# Substitutions in a nanobody directed at a fungal SH3 domain protein

The target is an SH3 domain-containing protein from the Sordariales, possibly represented here by just one domain. Its site spans strands and loops and combines aromatic, aliphatic and acidic side chains.

Target sequence: MKLTSTLTLALPLLTFATPLTLNTRDAGTAKTCSINSQAVVNCRAGPSRDYSIVRIAQPQQQLSIQCMLDGEPIDGEKAWGYIPSWDCWLSIRWTDLGCKRALPTCS

Starting nanobody, the initial running best: QVQLQESGGGLVQPGGSLRLSCAASGFIDSIDIMRWYRQAPGEEREFVAFIHIPRSFTNYADSVKGRFTISRDNGKNTLYLQMNSLKPEDTAVYFCVATQKGSGYSWGQGTQVTVSS

Computed backbone of the complex, before any changes:
Amino acid sequence: MKLTSTLTLALPLLTFATPLTLNTRDAGTAKTCSINSQAVVNCRAGPSRDYSIVRIAQPQQQLSIQCMLDGEPIDGEKAWGYIPSWDCWLSIRWTDLGCKRALPTCS
Amino acid sequence: QVQLQESGGGLVQPGGSLRLSCAASGFIDSIDIMRWYRQAPGEEREFVAFIHIPRSFTNYADSVKGRFTISRDNGKNTLYLQMNSLKPEDTAVYFCVATQKGSGYSWGQGTQVTVSS
Repeated sequence: MKLTSTLTLALPLLTFATPLTLNTRDAGTAKTCSINSQAVVNCRAGPSRDYSIVRIAQPQQQLSIQCMLDGEPIDGEKAWGYIPSWDCWLSIRWTDLGCKRALPTCS
Repeated sequence: QVQLQESGGGLVQPGGSLRLSCAASGFIDSIDIMRWYRQAPGEEREFVAFIHIPRSFTNYADSVKGRFTISRDNGKNTLYLQMNSLKPEDTAVYFCVATQKGSGYSWGQGTQVTVSS
């Protein structure tokens, strides 16, 4: 007689409904920017490559960037944009040209 | 290693105020960014606020802007979260988080905030 234990793993499928977006978005302080890169772009815990990666942005992905702060230069670009929904920093080097001109300094 | 201890949580009525504290100890001189996160039952941890210590830059989740204020003391050992105009939706465990170059996140144990309706 073989004792066969069937391991029943009931993994609940965690589906998170995205909350309804409030119309209180401040259009004057945040900018939707596109990723202008052929490769994925790392969004990091701080404005330098020495910080751990929090999220990865895809080419052409649109992101809401609130402000920028000088950090480690990436190809001569010192500005890093803060993404509040992800709580991370991404080099402005990899964003569309309109993004750079529109963002305020983080203050 | 950094150790973080939150305090100041409790029960408060809607519209009330609380001030959370986070005492940092251990190797704290390399901490460049301090954060508050919160987690309601059955929810993911949600960003609340951060402070970039070298530039004194702060930012907030949209849900708390204008009501919450992150700050730190002159000695740089204690992080604060002043919470005003509290709502039932603010009920959560609040975590202090430290971020250092070359390291991941260091988390406190959390302090419970309950806003009764």

Numbering is sequential along each chain and follows no antibody scheme. The site includes target Ala45 to Ser52, Gln66, Cys67, Leu69, Tyr82, Asp87, Trp89, Cys106 and Ser107. All structures and outcomes are computed predictions, untested by experiment. Substitutions are always in the binder.

## Variant 1

Ser103 to Leu and Tyr105 to Glu replace CDR3 residues that graze target Ser52 and pack against target Ala45, respectively. Binding is predicted to be worse than for the running best. No reliable pose emerges to explain why.

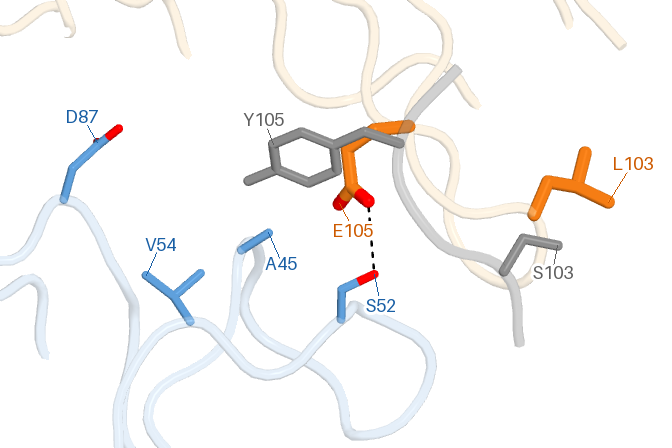
Tyr105 to Glu and Ser103 to Leu near target Ala45 and Ser52, with old side chains gray, new ones orange and target residues blue. These views use one predicted model apiece and draw its polar contacts as dashes; a bond that most other predictions lack is treated as absent in the text.

## Variant 2

Gly102 to Lys alters a CDR3 residue whose backbone hydrogen-bonds to that of target Asp50. Of the two designs, the better predicted binder is the variant, which becomes the running best. Lysine keeps the bond and adds packing against Asp50, and its positive charge may also suit that acidic residue.

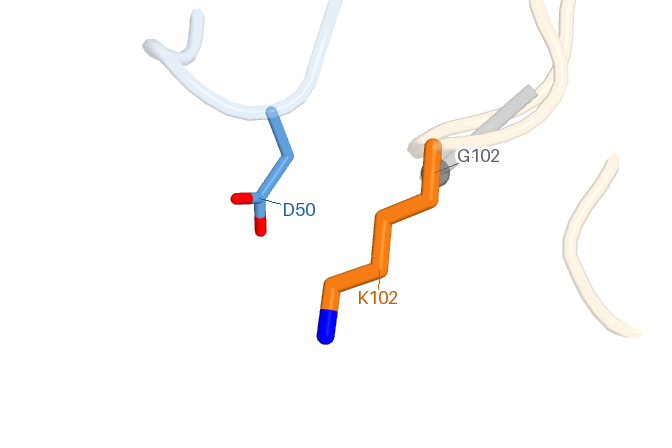
Gly102 to Lys beside target Asp50.

## Variant 3

This variant combines Ile33 to Thr, Arg55 to Lys, Phe57 to Leu and Gly104 to Ser. Phe57 packs against target Cys67, Trp89, Cys106 and Ser107, and Arg55 against target Leu69; the others make only glancing contact. Modeling suggests a large loss of affinity. The pose is uncertain, but leucine may cover that patch less well than an aromatic ring.

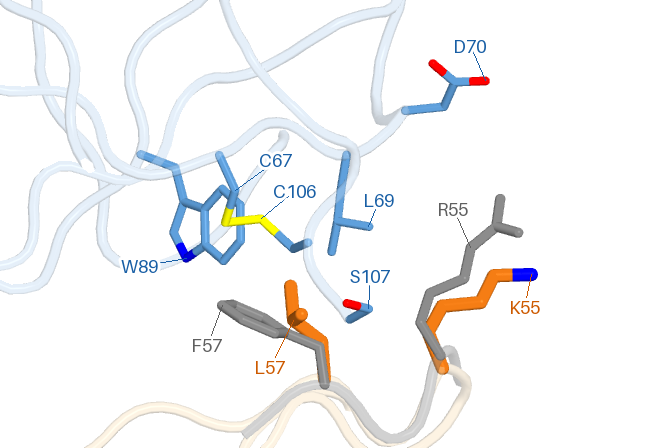
Phe57 to Leu and Arg55 to Lys, overlaid on the earlier pose, near target Cys67, Leu69 and Trp89.

## Variant 4

Pro54 to Asp changes a CDR2 residue without steady contact, and Lys102 to Gly removes the side chain lying against target Asp50. The predicted effect is strongly unfavorable. No dependable pose results, though undoing the gain of variant 2 plausibly contributes.

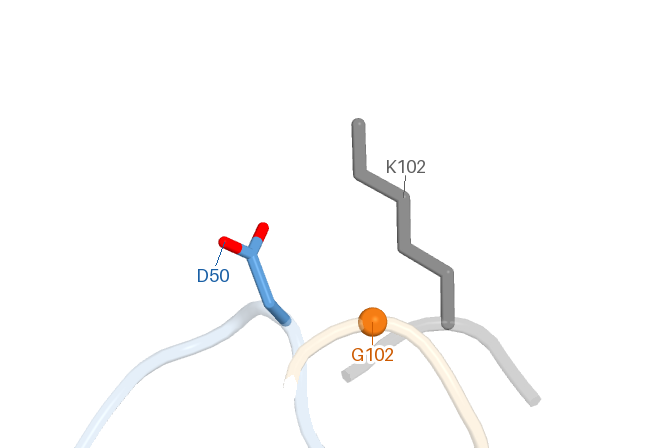
Lys102 to Gly beside target Asp50.

## Variant 5

Tyr105 to Ile replaces the ring resting on target Ala45. Against the running best, computed binding is worse. Isoleucine still packs on Ala45, so the contacts do not explain the decline.

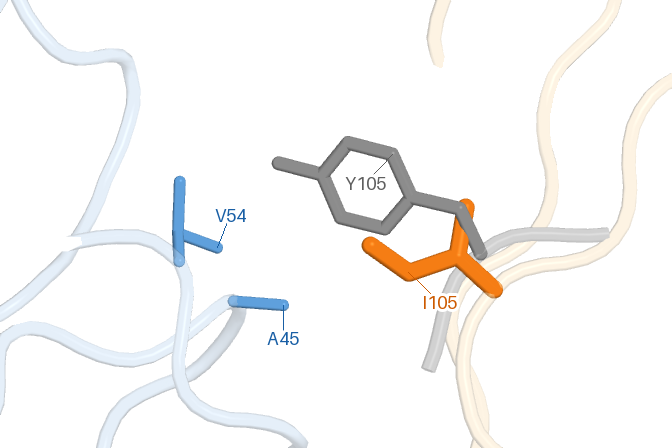
Tyr105 to Ile near target Ala45 and Val54, with the old binder overlaid on the new pose.

## Variant 6

Phe57 to Gln, Asn59 to Tyr, Thr99 to Ile and Tyr105 to Trp come together. Phe57 covers the patch around target Trp89, and Asn59 hydrogen-bonds to target Gln66 and touches target Tyr82. Thr99 and Tyr105 meet target Ala45, with Thr99 also reaching target Tyr51. The running best is by far the better predicted binder. The variant cannot be placed reliably, perhaps because several contacts are disturbed at once.

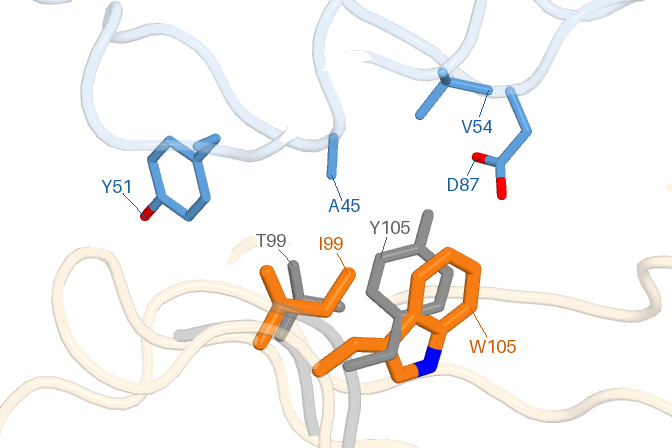
Tyr105 to Trp and Thr99 to Ile, overlaid on the earlier pose, near target Ala45 and Tyr51.

## Variant 7

The substitutions are Arg35 to Tyr, Phe50 to Asp, His52 to Tyr and Lys102 to His. Arg35 forms a salt bridge with target Asp87 and a hydrogen bond to the target's Ala45 backbone. Phe50 packs against target Tyr82 and Trp89, His52 against target Leu69, and Lys102 against target Asp50. Modeled affinity falls sharply, and the pose is unresolved. Losing the salt bridge and placing an acid against aromatic rings are both plausible causes.

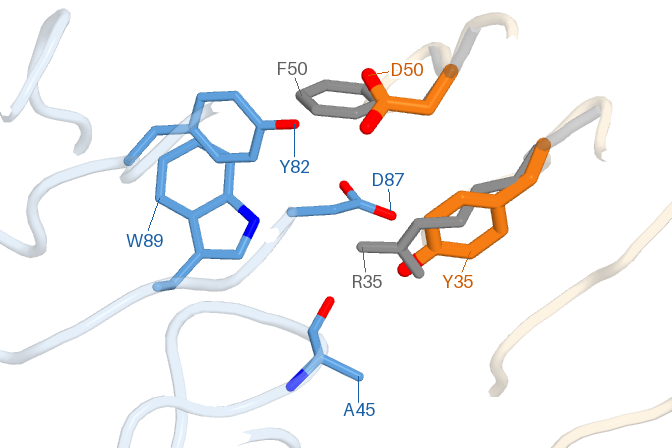
Arg35 to Tyr and Phe50 to Asp, overlaid on the earlier pose, near target Tyr82, Asp87 and Trp89.

## Variant 8

His52 to Phe and Ile53 to Trp alter CDR2, where His52 touches target Leu69 and Ile53 has no steady partner. The predicted effect is strongly favorable, and both are carried forward. Phe52 packs against target Pro47 as well as Leu69, and binder Ile33 gains contact with target Tyr51. A less polar ring probably suits this hydrophobic surface, although Trp53, still without steady contact, could contribute indirectly.

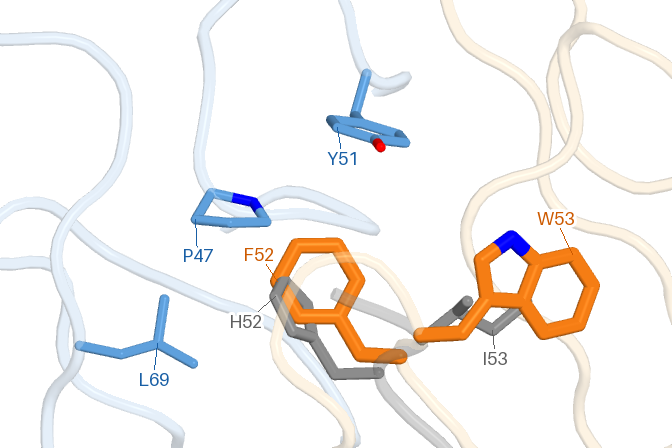
His52 to Phe and Ile53 to Trp near target Pro47, Tyr51 and Leu69.

## Variant 9

This variant carries Asp32 to Ala, Arg35 to Lys, Arg55 to His and Lys102 to Phe. Asp32 hydrogen-bonds to target Tyr51, Arg35 pairs with target Asp87, Arg55 brushes target Leu69 and Asp70, and Lys102 contacts target Asp50. Predicted binding is much worse, with no trustworthy pose. Lys35 keeps the charge but may not reproduce arginine's hydrogen bonding, and the other substitutions remove polar groups or charge.

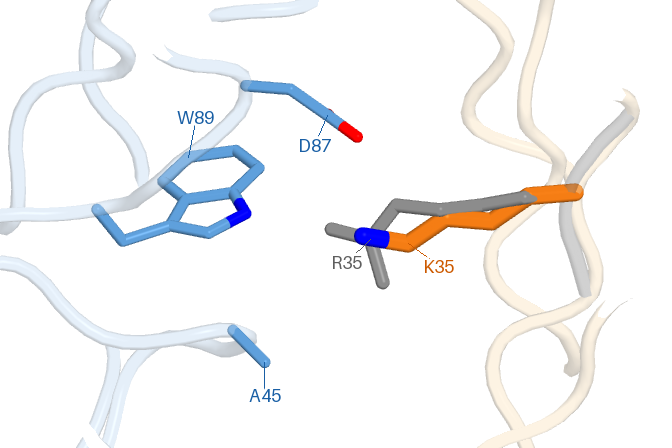
Arg35 to Lys, overlaid on the earlier pose, near target Ala45 and Asp87.

## Variant 10

Asp29 to Ser, Pro54 to Asp and Thr58 to Ser affect residues without steady contacts, while Tyr105 to Ile affects one on target Ala45. The variant is by far the better predicted binder and becomes the running best.

Ile105 now packs against target Ser52, while the other three still lack steady partners. Binder Asp32 gains packing on target Tyr51 as Ile33 loses it, and Phe52 reaches target Trp89. Since Ile105 alone was unfavorable in variant 5, the gain may reflect a context-dependent adjustment of the loops.

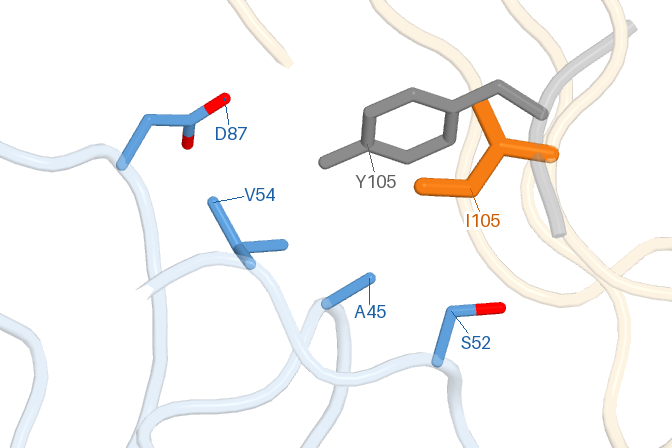
Tyr105 to Ile near target Ala45 and Ser52.

## Variant 11

Ile33 to Leu, Arg35 to Ser, Phe50 to Trp and Phe52 to Asp are combined. Ile33 grazes the target, Arg35 pairs with target Asp87, and both phenylalanines touch target Trp89. Modeling indicates a large drop in affinity. No clear pose remains, possibly because the salt bridge is lost and a charge enters the hydrophobic patch.

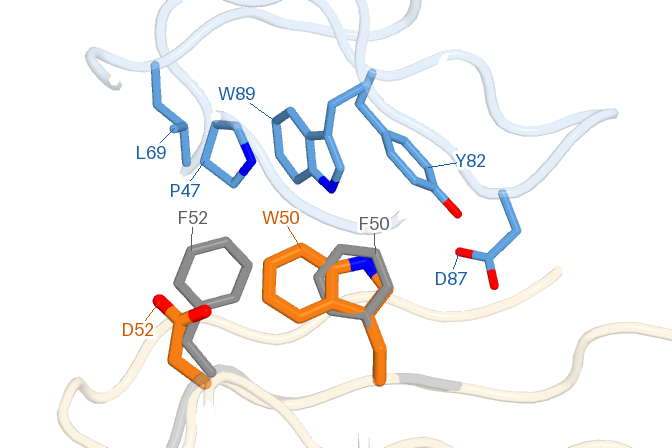
Phe50 to Trp and Phe52 to Asp, overlaid on the earlier pose, near target Leu69, Tyr82 and Trp89.

## Variant 12

Asp32 to Trp, Phe52 to Trp, Phe57 to Trp and Asn59 to Lys replace two hydrogen-bond partners of target Tyr51 and Gln66 and two rings on target Trp89. The computed effect is very unfavorable. The pose is undetermined, but three tryptophans may crowd the interface.

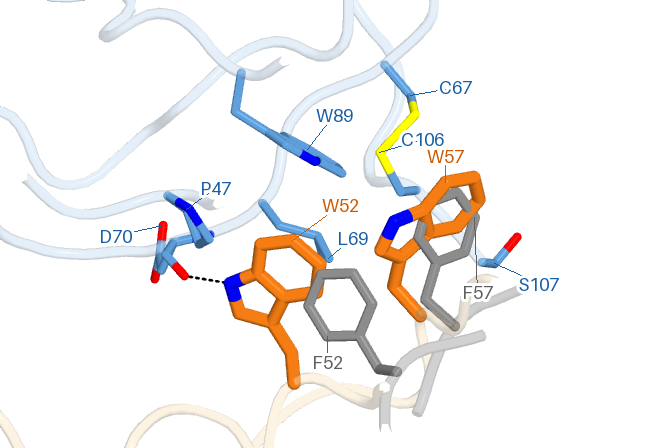
Phe57 to Trp and Phe52 to Trp near target Cys67, Leu69 and Trp89.

## Variant 13

Ile33 to Leu and Phe52 to Met change a residue skimming target Ala45, Gly46 and Trp89 and one packed against target Leu69 and Trp89. Predicted binding is much worse than for the running best. Leu33 packs on target Tyr51 and Trp89, while Met52 meets target Pro47 and Leu69 but misses Trp89. Binder Thr99 and Ile105 lose target Ala45 and Ser52, respectively, suggesting that shape matters as well as hydrophobicity.

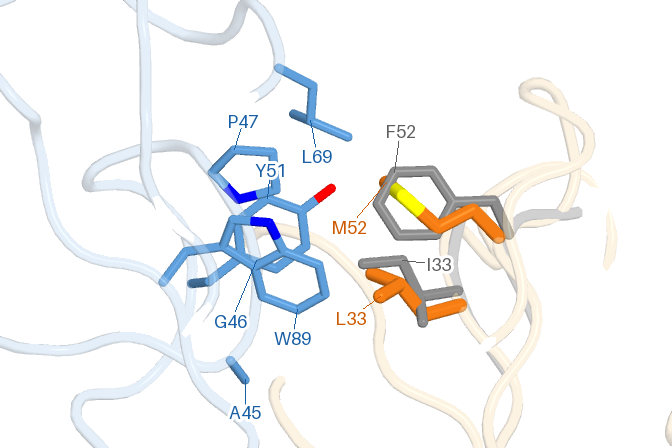
Phe52 to Met and Ile33 to Leu near target Pro47, Tyr51, Leu69 and Trp89.

## Variant 14

Thr99 to Arg replaces a small residue set against target Ala45 and Tyr51. The running best is clearly the better predicted binder, by a wide margin. The variant has no reliable pose; a long, charged side chain probably does not fit here.

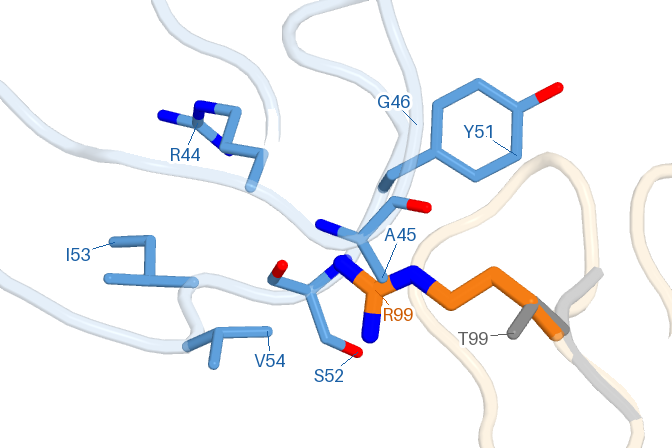
Thr99 to Arg, overlaid on the earlier pose, near target Arg44, Ala45 and Tyr51.

## Variant 15

Arg35 to Tyr and Lys102 to Arg alter the partners of target Asp87 and Asp50. Modeling suggests a steep loss of affinity and yields no convincing pose. Because position 102 stays positive, the lost salt bridge at 35 is the likelier, though not isolated, cause.

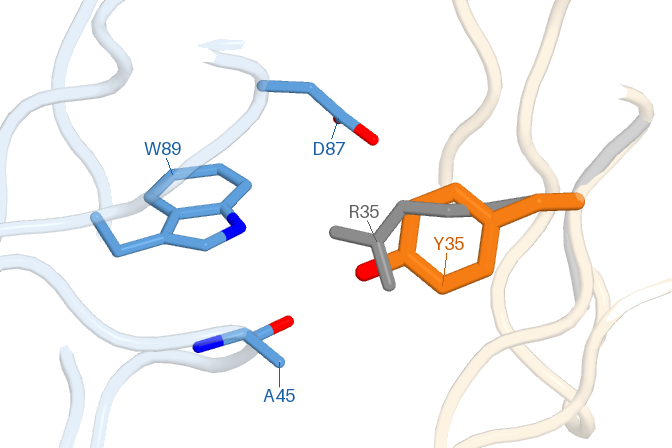
Arg35 to Tyr, overlaid on the earlier pose, near target Ala45 and Asp87.

## Variant 16

Gly104 to Asn adds a side chain where the binder just grazes target Ser52. The predicted effect is about neutral, and the running best stands. Asn104 remains peripheral. Binder Lys102 and Ser103 gain hydrogen bonds around target Asp50 and Ser52, perhaps offset by Lys102's lost packing.

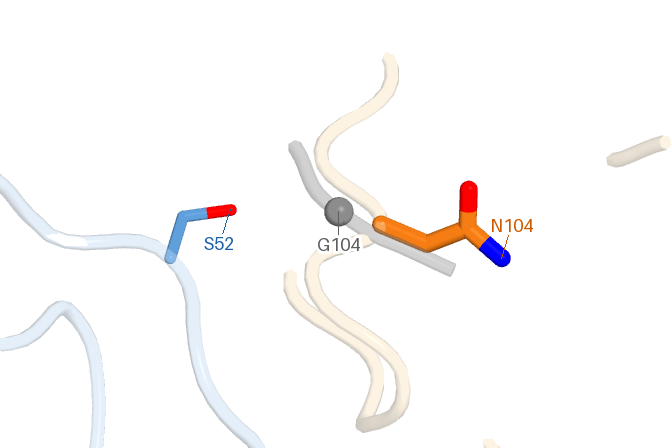
Gly104 to Asn beside target Ser52.

## Variant 17

Ile105 to Glu changes the residue packed against target Ser52. Computed binding is roughly equivalent, so isoleucine stays. Glutamate hydrogen-bonds to Ser52, apparently compensating for the packing.

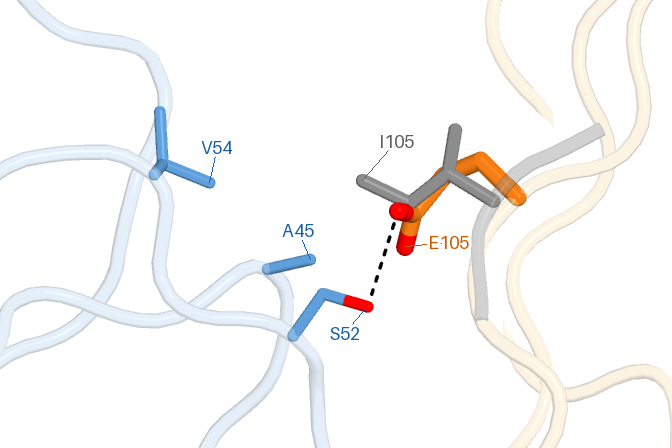
Ile105 to Glu near target Ala45 and Ser52.

## Variant 18

Asp32 to Glu, Arg55 to Gly, Gly104 to Pro and Ile105 to Tyr are combined. Asp32 bonds to target Tyr51, Arg55 now lacks steady contact, and the other two lie by target Ser52. Neither design is clearly the better predicted binder, and the running best is kept. Glu32 retains packing without the hydrogen bond, Tyr105 rests on target Ala45, and binder Ser103 gains a bond to target Ser52. These trades may balance.

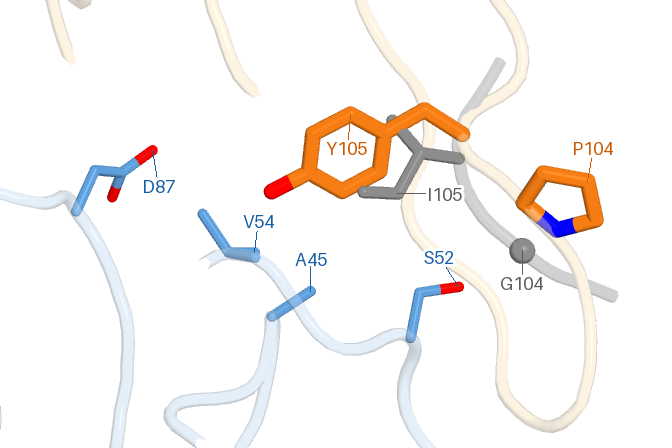
Ile105 to Tyr and Gly104 to Pro near target Ala45 and Ser52.

## Variant 19

Arg35 to Tyr, Phe50 to Ile, Phe52 to Tyr and Thr99 to Leu change residues contacting target Asp87, Tyr82, Leu69 and Tyr51, respectively. Modeled affinity drops greatly, and the binder adopts a different pose. Tyr35 and Tyr52 hydrogen-bond to the target backbone at Asp70 and Glu72, Ile50 scarcely makes contact, and Leu99 meets target Pro47 and Trp89. These contacts apparently cannot replace the salt bridge and aromatic packing.

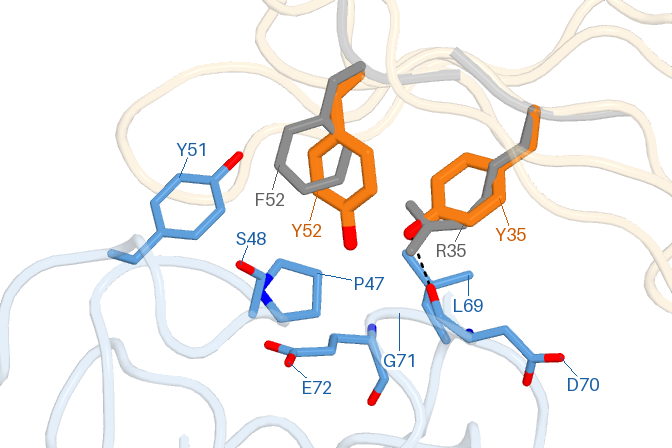
Phe52 to Tyr and Arg35 to Tyr near target Ser48, Leu69, Asp70 and Glu72, with the old binder overlaid on the new pose.

## The resulting design

Variant 10 is the best overall, with a confidently modeled interface and far better predicted binding than the start. It carries Asp29 to Ser, His52 to Phe, Ile53 to Trp, Pro54 to Asp, Thr58 to Ser, Gly102 to Lys and Tyr105 to Ile.

Final sequence: QVQLQESGGGLVQPGGSLRLSCAASGFISSIDIMRWYRQAPGEEREFVAFIFWDRSFSNYADSVKGRFTISRDNGKNTLYLQMNSLKPEDTAVYFCVATQKKSGISWGQGTQVTVSS

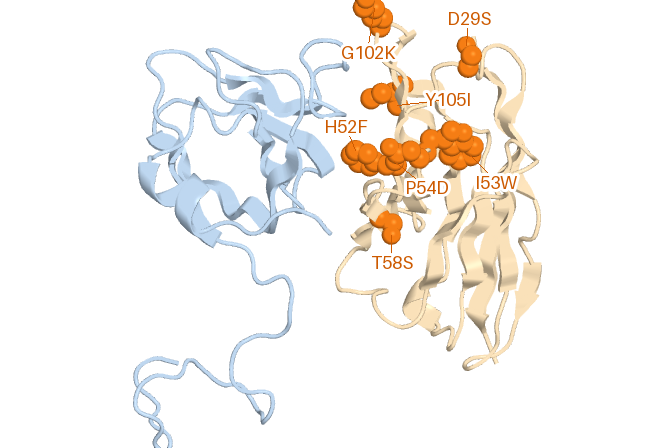
The final complex, with the target pale blue, the binder pale orange and side chains differing from the start as orange spheres.

## What the target favors

The predictions favor phenylalanines at binder positions 50, 52 and 57, covering target Trp89 and its neighbors Tyr82, Leu69 and Cys67. They favor Arg35 paired with target Asp87, supported by framework Tyr37 and Phe47, and Lys102 against target Asp50. Binder Asp32, the compact Thr99 and Lys101 surround target Tyr51, while Asn59 hydrogen-bonds to target Gln66. Positions 104 and 105 are more tolerant, although the preference at 105 depends on context.

The predictions disfavor arginine at 99, replacement of Arg35, and charged, aliphatic or bulkier residues in place of the three phenylalanines. Only the first of these was tested alone; the others are inferred from combined substitutions.